The surface this antibody covers on a Caulobacter chemoreceptor zinc-binding domain-containing protein is formed mainly by two helical stretches and the loop between them. The helices offer mostly nonpolar side chains, while charged ones cluster in and beside the loop.

Target sequence: MDFLEQTQFHNRICDTLETAMADGRTVDAAAVRAERTCAAGQWLHGEGHRRMPGSHLHLHCLEAHRDFHRIAGQVADQINRGAVADARRAVRNGGALAGAKADLAAAFRKLRVAMETSAG

Starting antibody Fv: VH: QVQLVQSGAEVKKPGASVKVSCKASGYTFLEYAIHWVRQAPGQGLEWMGYISPSSGETNYHQNFKDRVTMTRDTSISTAYMELSRLRSDDTAVYYCARPNEPFFLLTPFDPWGQGTTVTVSS VL: DIVMSQSPSSLSASVGDRVTITCKSSQSLYVRESGKNYLAWYQQKPGKSPKLLIYWASTRASGVPDRFSGSGSGTDFTLTISSLQPEDFATYYCQQTLRGVTFGQGTKLEIK

Here is the predicted structure of the unmutated complex.
């Protein structure tokens, strides 16, 4: 898995939600929420799990990834039903989505470093 | 390559139903809606609605909501459109189409399926 | 529904001509925050599915020749073909995706 590419992909999900909020456009909240279908989710539940059984770093990354998609899906729901104040609060600095994005980026970075060291 | 491949031509009698399939490949099926558009002979494009493959939720145009059912089978990356109580003026080419961006339900369509001709005649 | 009106319904032109096709929407398709107009143009040849030419009013889709350009904003949009080629004789549709999906009725471009 390319961890930098996956960090950028999840950042683009956040950008998509901000665009939709600003423009009043509908997003597919179920697609945004679906953590198992993206490349990172497939890897974390498949090969990543097999390569790092019981790893605290793998478990943490899995949890951070699940939390990101759950929160992003909630923001998508808020946008779709017009709860713009709640959505805006989540996406701005200090909000739940901003925090989940940062946590996921950090988790990807730690897991990448751990895998580079053990592959070594 | 991103592709939508539809089922073959159908000939039906008035009152029957038709079910058209649309198989997706080359992209993550669950990230993009599938829209359906029809075109009667010599006529323009008529939007019928969409389905979200992730949720199975649908949005039907008012003109079709009483007769159309859109479904999908995520295990084979395939969407379906069923039109019931067919009339002769349902004779058309039926297209599936994908939004050109993931997660947005309403963006321009790229790609389109090759089309499925449905002929309704007595 | 947002109504999309194309003009003309048909036209005849020769290879090498400059052609313009217009599309008017019953509501503005411009969104200030993104700076985008939610308007697309499609080309359709007989027996074929439509092909995306232009999206966001003026952005060419991948693989579309430079002779195709889109312009306009708000409610008034134009597709221009700067120098017609034999393969450009087709029917052209505009589409809005701001509120639901609506197509214009089409403009048939025929060889003179």
């Amino acid at each position: 898995m390319d961890f930098l590419e996956q960090t950028q992909f999840h950042n683009r999900i956040c950008d998509t939600l901000e665009t939709a909020m600003a423009d009043g456009r509908t997003v597919d909240a179920a697609a945004v929420r679906a953590e198992r279908t993206c490349a990172a989710g497939q890897w974390l539940h498949g090969e990543g799990h097999r390569r790092m059984p019981g790893s605290h770093l793998h478990l943490h990354c899995l949890e951070a990834h699940r939390d990101f998609h759950r929160i992003a899906g909630q923001v998508a729901d808020q946008i779709n039903r017009g709860a713009v104040a709640d959505a805006r609060r989540a996406v701005r600095n200090g909000g739940a989505l901003a925090g989940a994005k940062a946590d996921l980026a950090a988790a990807f970075r730690k897991l990448r470093v751990a895998m580079e060291t053990s592959a070594g | 390559q991103v592709q939508l491949v539809q089922s073959g031509a159908e000939v039906k009698k008035p009152g029957a139903s038709v079910k058209v399939s649309c198989k997706a490949s080359g992209y993550t099926f669950l990230e993009y809606a599938i829209h359906w558009v029809r075109q009667a002979p010599g006529q323009g494009l008529e939007w019928m609605g969409y389905i979200s493959p992730s949720s199975g939720e649908t949005n039907y145009h008012q003109n079709f909501k009483d007769r159309v059912t859109m479904t999908r089978d995520t295990s084979i990356s395939t969407a379906y459109m069923e039109l019931s109580r067919l009339r002769s003026d349902d004779t058309a080419v039926y297209y599936c189409a994908r939004p050109n961006e993931p997660f947005f339900l309403l963006t321009p369509f790229d790609p389109w399926g090759q089309g499925t001709t449905v002929t309704v005649s007595s | 529904d947002i109504v999309m009106s194309q003009s003309p319904s048909s036209l005849s032109a020769s290879v090498g001509d400059r052609v313009t096709i217009t599309c008017k929407s019953s509501q503005s398709l411009y969104v200030r925050e993104s700076g985008k107009n939610y308007l697309a143009w499609y080309q359709q040849k007989p027996g074929k599915s439509p092909k995306l030419l232009i999206y966001w009013a003026s952005t060419r889709a991948s693989g579309v020749p430079d002779r195709f350009s889109g312009s306009g904003s708000g409610t008034d949009f134009t597709l221009t073909i700067s120098s017609l080629q034999p393969e450009d004789f087709a029917t052209y549709y505009c589409q809005q995706t701001l509120r639901g999906v609506t197509f214009g009725q089409g403009t048939k471009l025929e060889i003179k």

All structures here are computed, and each verdict on binding is a prediction drawn from a modelled interface, not a measurement. Antibody residues are marked VH or VL, and unmarked residues belong to the target. Numbering runs sequentially along each chain rather than following an antibody scheme. Each trial modifies the baseline, meaning the best design so far.

## Trial 1

VH Ser52 hydrogen-bonds to the target's Asp28, while VL Tyr38 hydrogen-bonds to Asp23 and Arg25 and rests against the latter. What happens with VH S52T and VL Y38E together?

Result: The pair is predicted to be very harmful, and the starting design remains the baseline. No reliable complex emerges, so contacts cannot show which substitution is responsible.

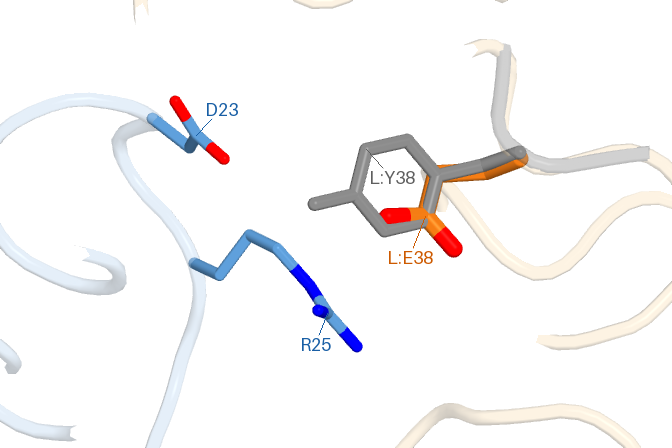
VL Y38E, with the old side chain gray, the new one orange, and target Asp23 and Arg25 blue. Dashes in these pictures mark polar contacts in a single prediction; some don't hold up in repeat predictions, and the text doesn't count them.

## Trial 2

In CDR-H3, VH Phe103 nestles among Phe9, Ile13, Ala31 and Val32, and its backbone hydrogen-bonds to that of Asp28. VH Leu106 bonds to Arg25 through its own backbone. How do VH F103A and VH L106K fare?

Result: Predicted affinity decreases sharply, and the antibody's placement becomes uncertain. Alanine may leave the nonpolar patch uncovered, and lysine may repel Arg25, but their effects are not separated.

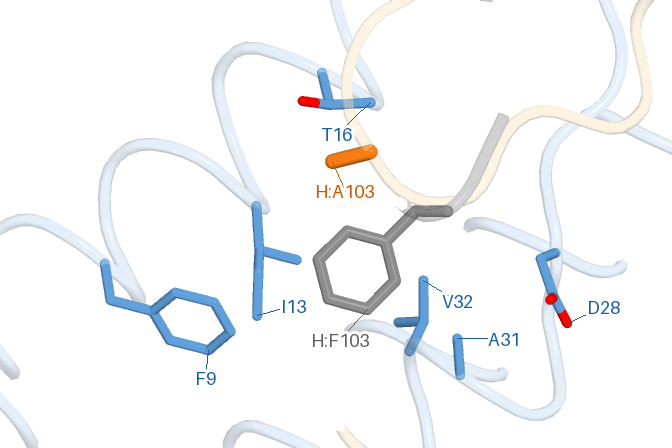
VH F103A with target Phe9, Ile13, Ala31 and Val32.

## Trial 3

VH Ser54 lies against Ala30 and Ala31, and VL Ser34 hydrogen-bonds to Asp23 through both backbone and side chain. What follows from VH S54Y with VL S34R?

Result: The variant ranks far lower, with no dependable binding geometry. Either large side chain could be crowding a site where serine fits.

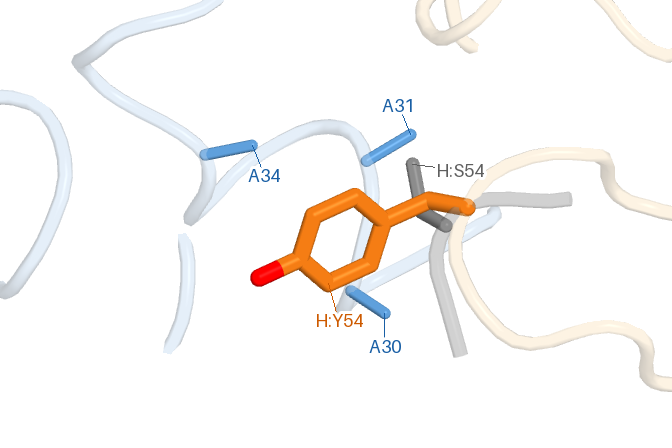
VH S54Y with target Ala30, Ala31 and Ala34.

## Trial 4

VH S52F alone puts an aromatic ring in place of the hydroxyl that bonds to Asp28. How does that exchange turn out?

Result: It is predicted to be strongly deleterious, and the model cannot settle on a complex. Phenylalanine's side chain cannot hydrogen-bond to the carboxylate and probably crowds it too.

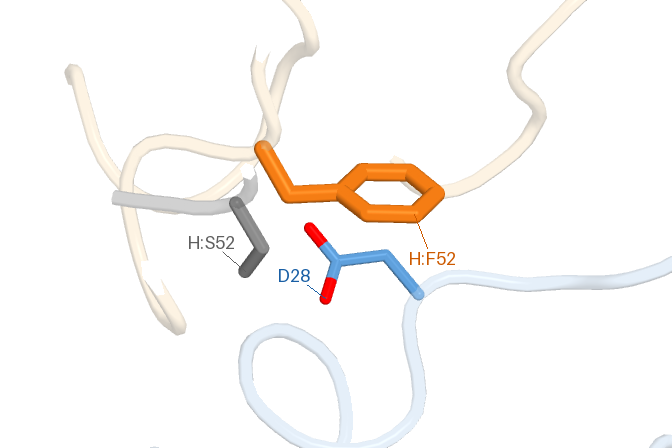
VH S52F with target Asp28.

## Trial 5

VH S52Y changes the serine bonded to Asp28, while VH F103H sets a more polar ring at the Phe9, Ile13, Ala31 and Val32 patch. Which way does the prediction move?

Result: Predicted affinity falls steeply, leaving no trustworthy interface to inspect. Histidine may suit nonpolar surroundings poorly, though tyrosine's bulk could be enough to explain the loss.

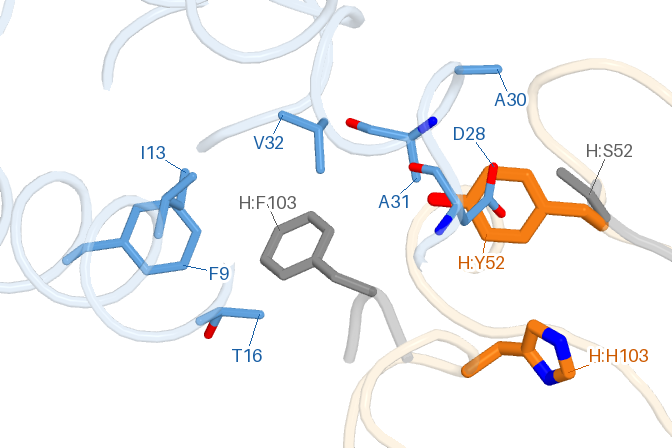
VH F103H and VH S52Y with target Phe9, Ile13, Asp28 and Val32.

## Trial 6

VH Leu105 lies along Thr26, Val27 and Asp28, and VL Tyr38 engages Asp23 and Arg25. What do VH L105N and VL Y38D do?

Result: Together they are predicted to be harmful. VL Asp38 forms a salt bridge with Arg25, but VH Asn105 only grazes Asp28. The new charge pair apparently fails to repay the lost packing and hydrogen bonds.

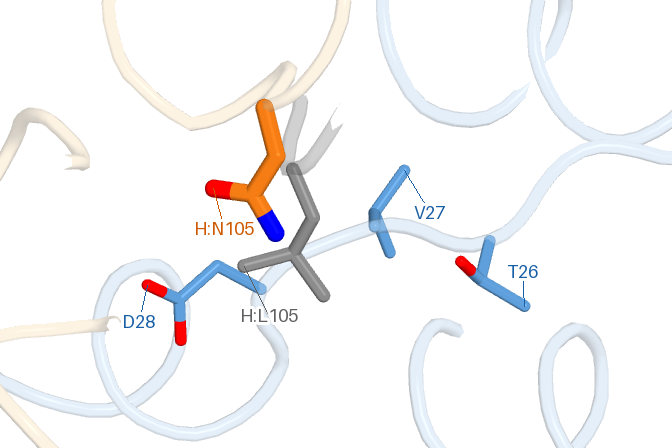
VH L105N with target Thr26, Val27 and Asp28.

## Trial 7

VH Ser55 just brushes Ala30, and the backbone of VH Leu106 bonds to Arg25. Where does a design with VH S55Y and VH L106Q rank?

Result: It ranks lower. Yet VH Tyr55 reaches Ala34, VH Gln106 hydrogen-bonds to the Thr26 backbone, and VH Glu101 gains a salt bridge with Arg25. These contacts do not explain the decline.

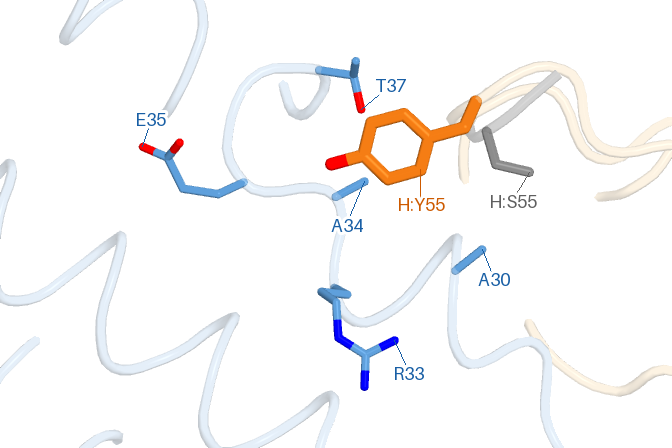
VH S55Y with target Ala30, Arg33 and Ala34.

## Trial 8

VL Y38R brings a positive charge to the position that hydrogen-bonds to Asp23 and Arg25. How do these oppositely charged neighbours receive it?

Result: The substitution is predicted to be neutral and is not kept. VL Arg38 bonds to the Asp23 backbone and leans on Arg25 despite their like charges. Elsewhere, VH Glu101 pairs with Arg25 and VH Leu105 loses touch with Val27, so gains and losses may cancel.

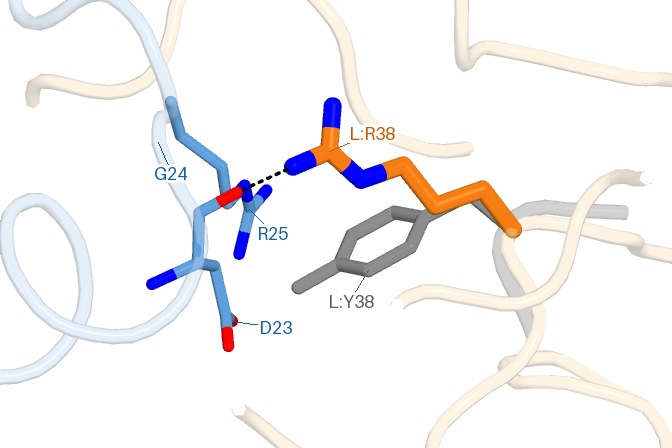
VL Y38R with target Asp23, Gly24 and Arg25.

## Trial 9

VH S52Y now comes alone, replacing the serine bonded to Asp28 with another hydroxyl-bearing residue. What is its effect?

Result: Tyrosine is predicted to be very harmful, and no credible complex forms. Its hydroxyl probably sits too far from the backbone to stand in for serine's. Trial 5 therefore says little about histidine.

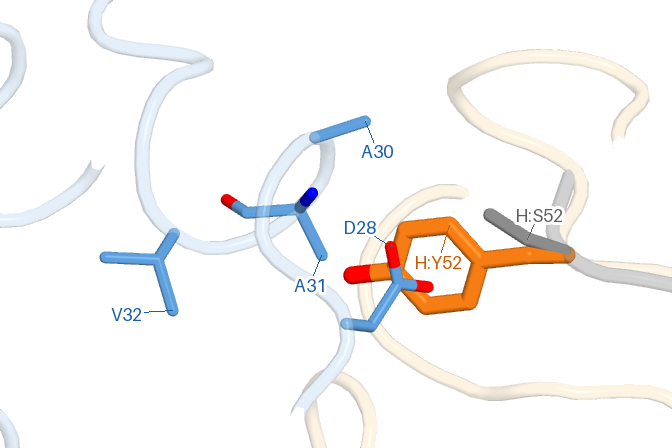
VH S52Y with target Asp28, Ala30, Ala31 and Val32.

## Trial 10

VH Leu106 holds Arg25 through a backbone hydrogen bond. What does VH L106Q do by itself?

Result: It is predicted to be harmless but no improvement, so the baseline stands. VH Gln106 only skims Gly24, Arg25 and Thr26, while VH Glu101 again pairs with Arg25. This points to VH S55Y, alone or in combination, as the likely liability in trial 7.

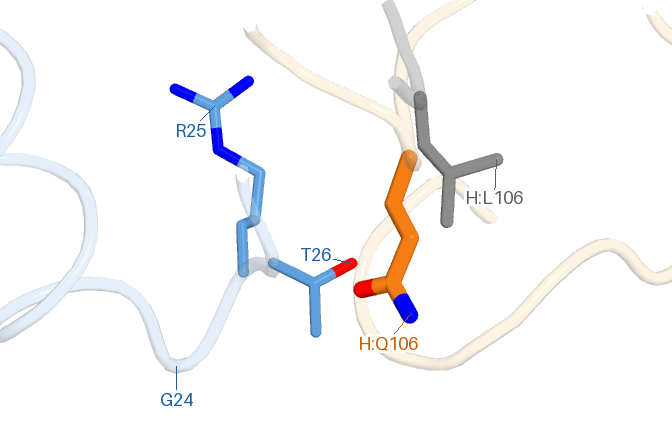
VH L106Q with target Gly24, Arg25 and Thr26.

## Trial 11

VH Phe103 covers Phe9, Ile13, Ala31 and Val32, and VL Tyr38 bonds to Asp23 and Arg25. What if both become leucine, through VH F103L and VL Y38L?

Result: Predicted affinity increases, and this design becomes the baseline. VH Leu103 trades Phe9 for Thr16 and keeps its other contacts. VL Leu38 rests on Arg25 without hydrogen bonds, and VH Glu101 forms its salt bridge with Arg25. Leucine seems to preserve enough packing at both sites, but the source of the gain is unclear, since that bridge also appears in variants that do not improve.

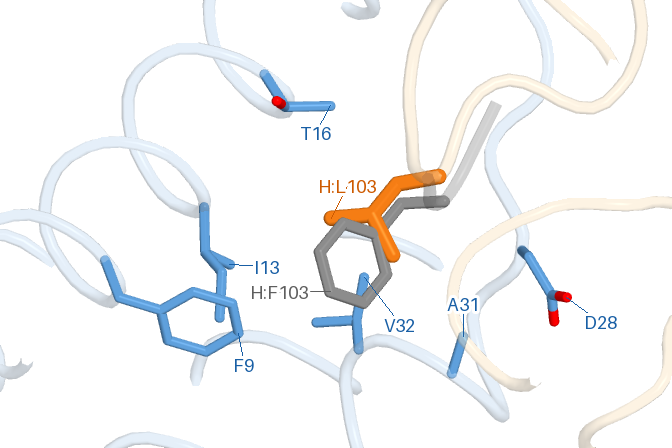
VH F103L with target Phe9, Ile13, Thr16 and Val32.

## Trial 12

VH S54T adds a methyl group to the serine touching Ala30 and Ala31. VH L103F restores the ring where leucine meets Ile13, Thr16, Ala31 and Val32. How does this pair compare?

Result: It ranks higher, giving a baseline that carries VH S54T and VL Y38L. VH Phe103 regains Phe9 while keeping Thr16, and VH Thr54 stays against the alanines. VL Ser34 now touches Ala22, and VL Lys36 touches Asp23, though near the like-charged Arg25. Fuller nonpolar packing may explain the gain, but neither substitution is isolated.

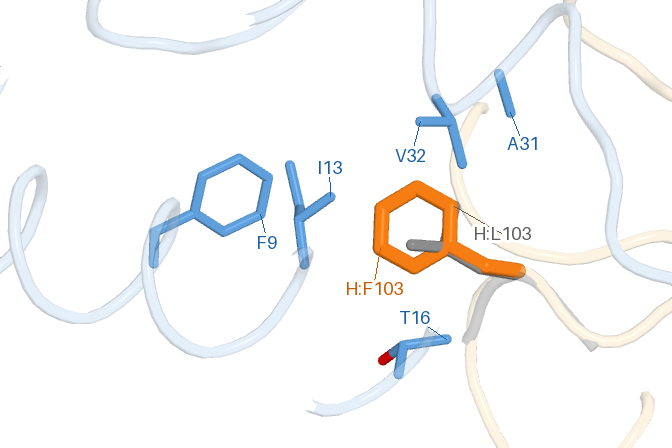
VH L103F with target Phe9, Ile13, Thr16, Ala31 and Val32.

## Trial 13

In this baseline, VL Glu33 touches Ala22 and forms a salt bridge with Arg88, while VL Ser34 contacts and hydrogen-bonds to Ala22 and Asp23. What comes of VL E33Y with VL S34F?

Result: The combination is predicted to be strongly deleterious. VL Tyr33 bonds to Glu18 and lies against it, Thr19 and Ala22, while VL Phe34 meets Thr19. Both backbones bond to Asp23. However, the Arg88 bridge disappears, and Asp23 loses the serine hydroxyl and a salt bridge with VL Lys36. Those polar losses probably outweigh the new packing.

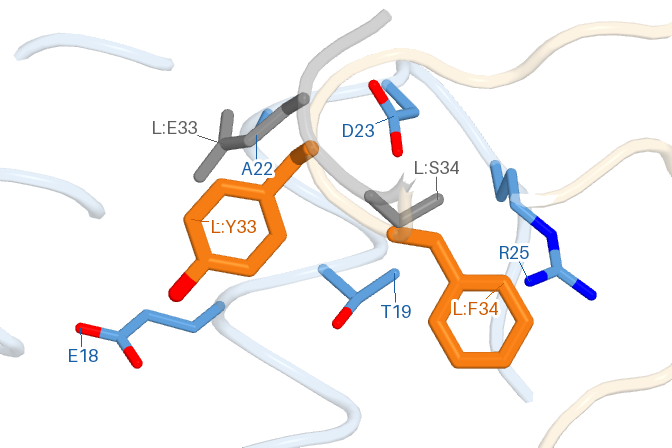
VL E33Y and VL S34F with target Glu18, Thr19, Ala22 and Asp23.

## Trial 14

VH Thr54 sits against Ala30 and Ala31, and VH Phe103 fills the patch around Phe9, Ile13 and Val32. How does the design respond to VH T54W and VH F103V?

Result: A large decrease in predicted affinity follows, with no well-defined complex. Tryptophan may be too bulky for its site, valine too short for its own, or both.

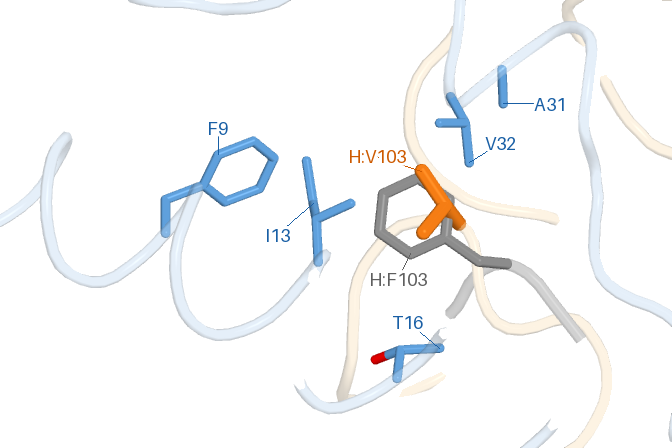
VH F103V with target Phe9, Ile13, Thr16, Ala31 and Val32.

## Trial 15

VH Pro53 has no consistent target contact, whereas VH Phe104 touches Thr16, Thr19, Ala20, Arg25 and Val27. What about VH P53T with VH F104P?

Result: This design ranks far lower and cannot be placed reliably. Losing the ring probably removes important packing, and adding or removing proline may reshape either loop.

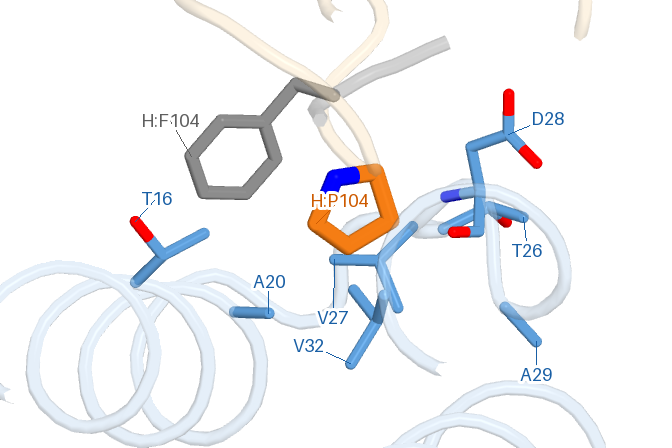
VH F104P with target Thr16, Ala20 and Val27.

## Trial 16

VH S52N offers an amide in place of the hydroxyl bonded to Asp28. How does this different hydrogen-bond donor fare?

Result: Asparagine is predicted to be very harmful, and the binding geometry is unresolved. Polarity alone seems insufficient, suggesting that the site needs serine's small size and short reach.

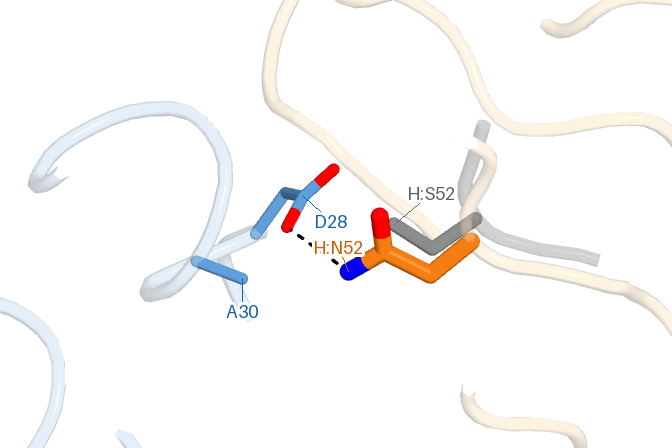
VH S52N with target Asp28 and Ala30.

## Trial 17

In CDR-H1, VH Glu31 leans on Phe9. What does VH E31Y bring?

Result: The substitution is predicted to be beneficial and joins the baseline. VH Tyr31 keeps Phe9, reaches Thr37 and hydrogen-bonds to the Cys38 backbone. A ring probably suits Phe9 better than a charged side chain does, with the hydroxyl adding an anchor. The gain comes despite losing the VL Glu33 bridge to Arg88 and some VL packing against Ala22 and Asp23.

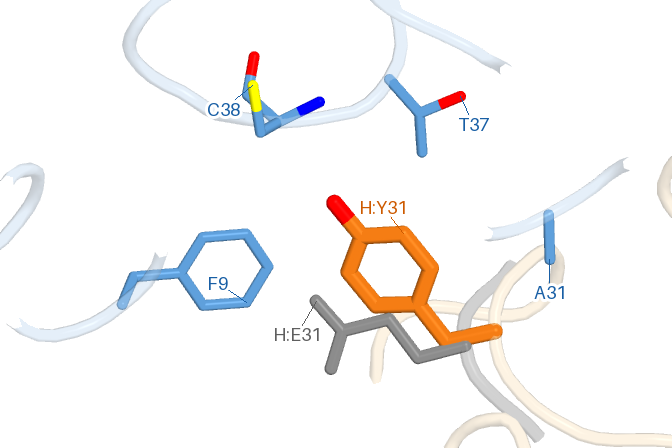
VH E31Y with target Phe9, Ala31, Thr37 and Cys38.

## What the target wants

The best design comes from trial 17. It carries VH E31Y, VH S54T and VL Y38L, ranks far higher than the start, and has a confidently modelled interface.

Final sequence: VH: QVQLVQSGAEVKKPGASVKVSCKASGYTFLYYAIHWVRQAPGQGLEWMGYISPTSGETNYHQNFKDRVTMTRDTSISTAYMELSRLRSDDTAVYYCARPNEPFFLLTPFDPWGQGTTVTVSS VL: DIVMSQSPSSLSASVGDRVTITCKSSQSLYVRESGKNLLAWYQQKPGKSPKLLIYWASTRASGVPDRFSGSGSGTDFTLTISSLQPEDFATYYCQQTLRGVTFGQGTKLEIK

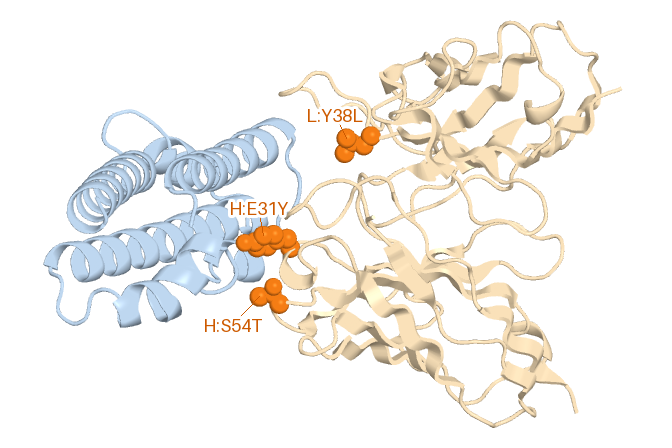
The final complex, with the target pale blue, the antibody pale orange, and side chains that differ from the start as orange spheres.

The predictions favor a hydrophobic CDR-H3, with VH Phe103 over Phe9, Ile13, Ala31 and Val32, VH Phe104 against Thr16, Thr19, Ala20, Arg25 and Val27, and VH Leu105 along Val27 and Asp28. Backbone hydrogen bonds to Thr26 and Asp28 accompany this packing. Leucine appears workable at VH 103, although the best design keeps phenylalanine.

Around that core, they favor small hydroxyl-bearing residues: serine at VH 52 for Asp28, threonine at VH 54 against Ala30 and Ala31, and serine at VL 34 for Asp23. Tyrosine suits VH 31, while VL 38 accepts leucine or arginine as well as tyrosine.

The clearest thing to avoid is enlarging VH Ser52. With less certainty, because the substitutions come in pairs, the predictions also disfavor bulky residues at VH 54, VH 55, VL 33 and VL 34, acidic ones at VL 38, and stripping hydrophobic bulk from VH 103 to 105.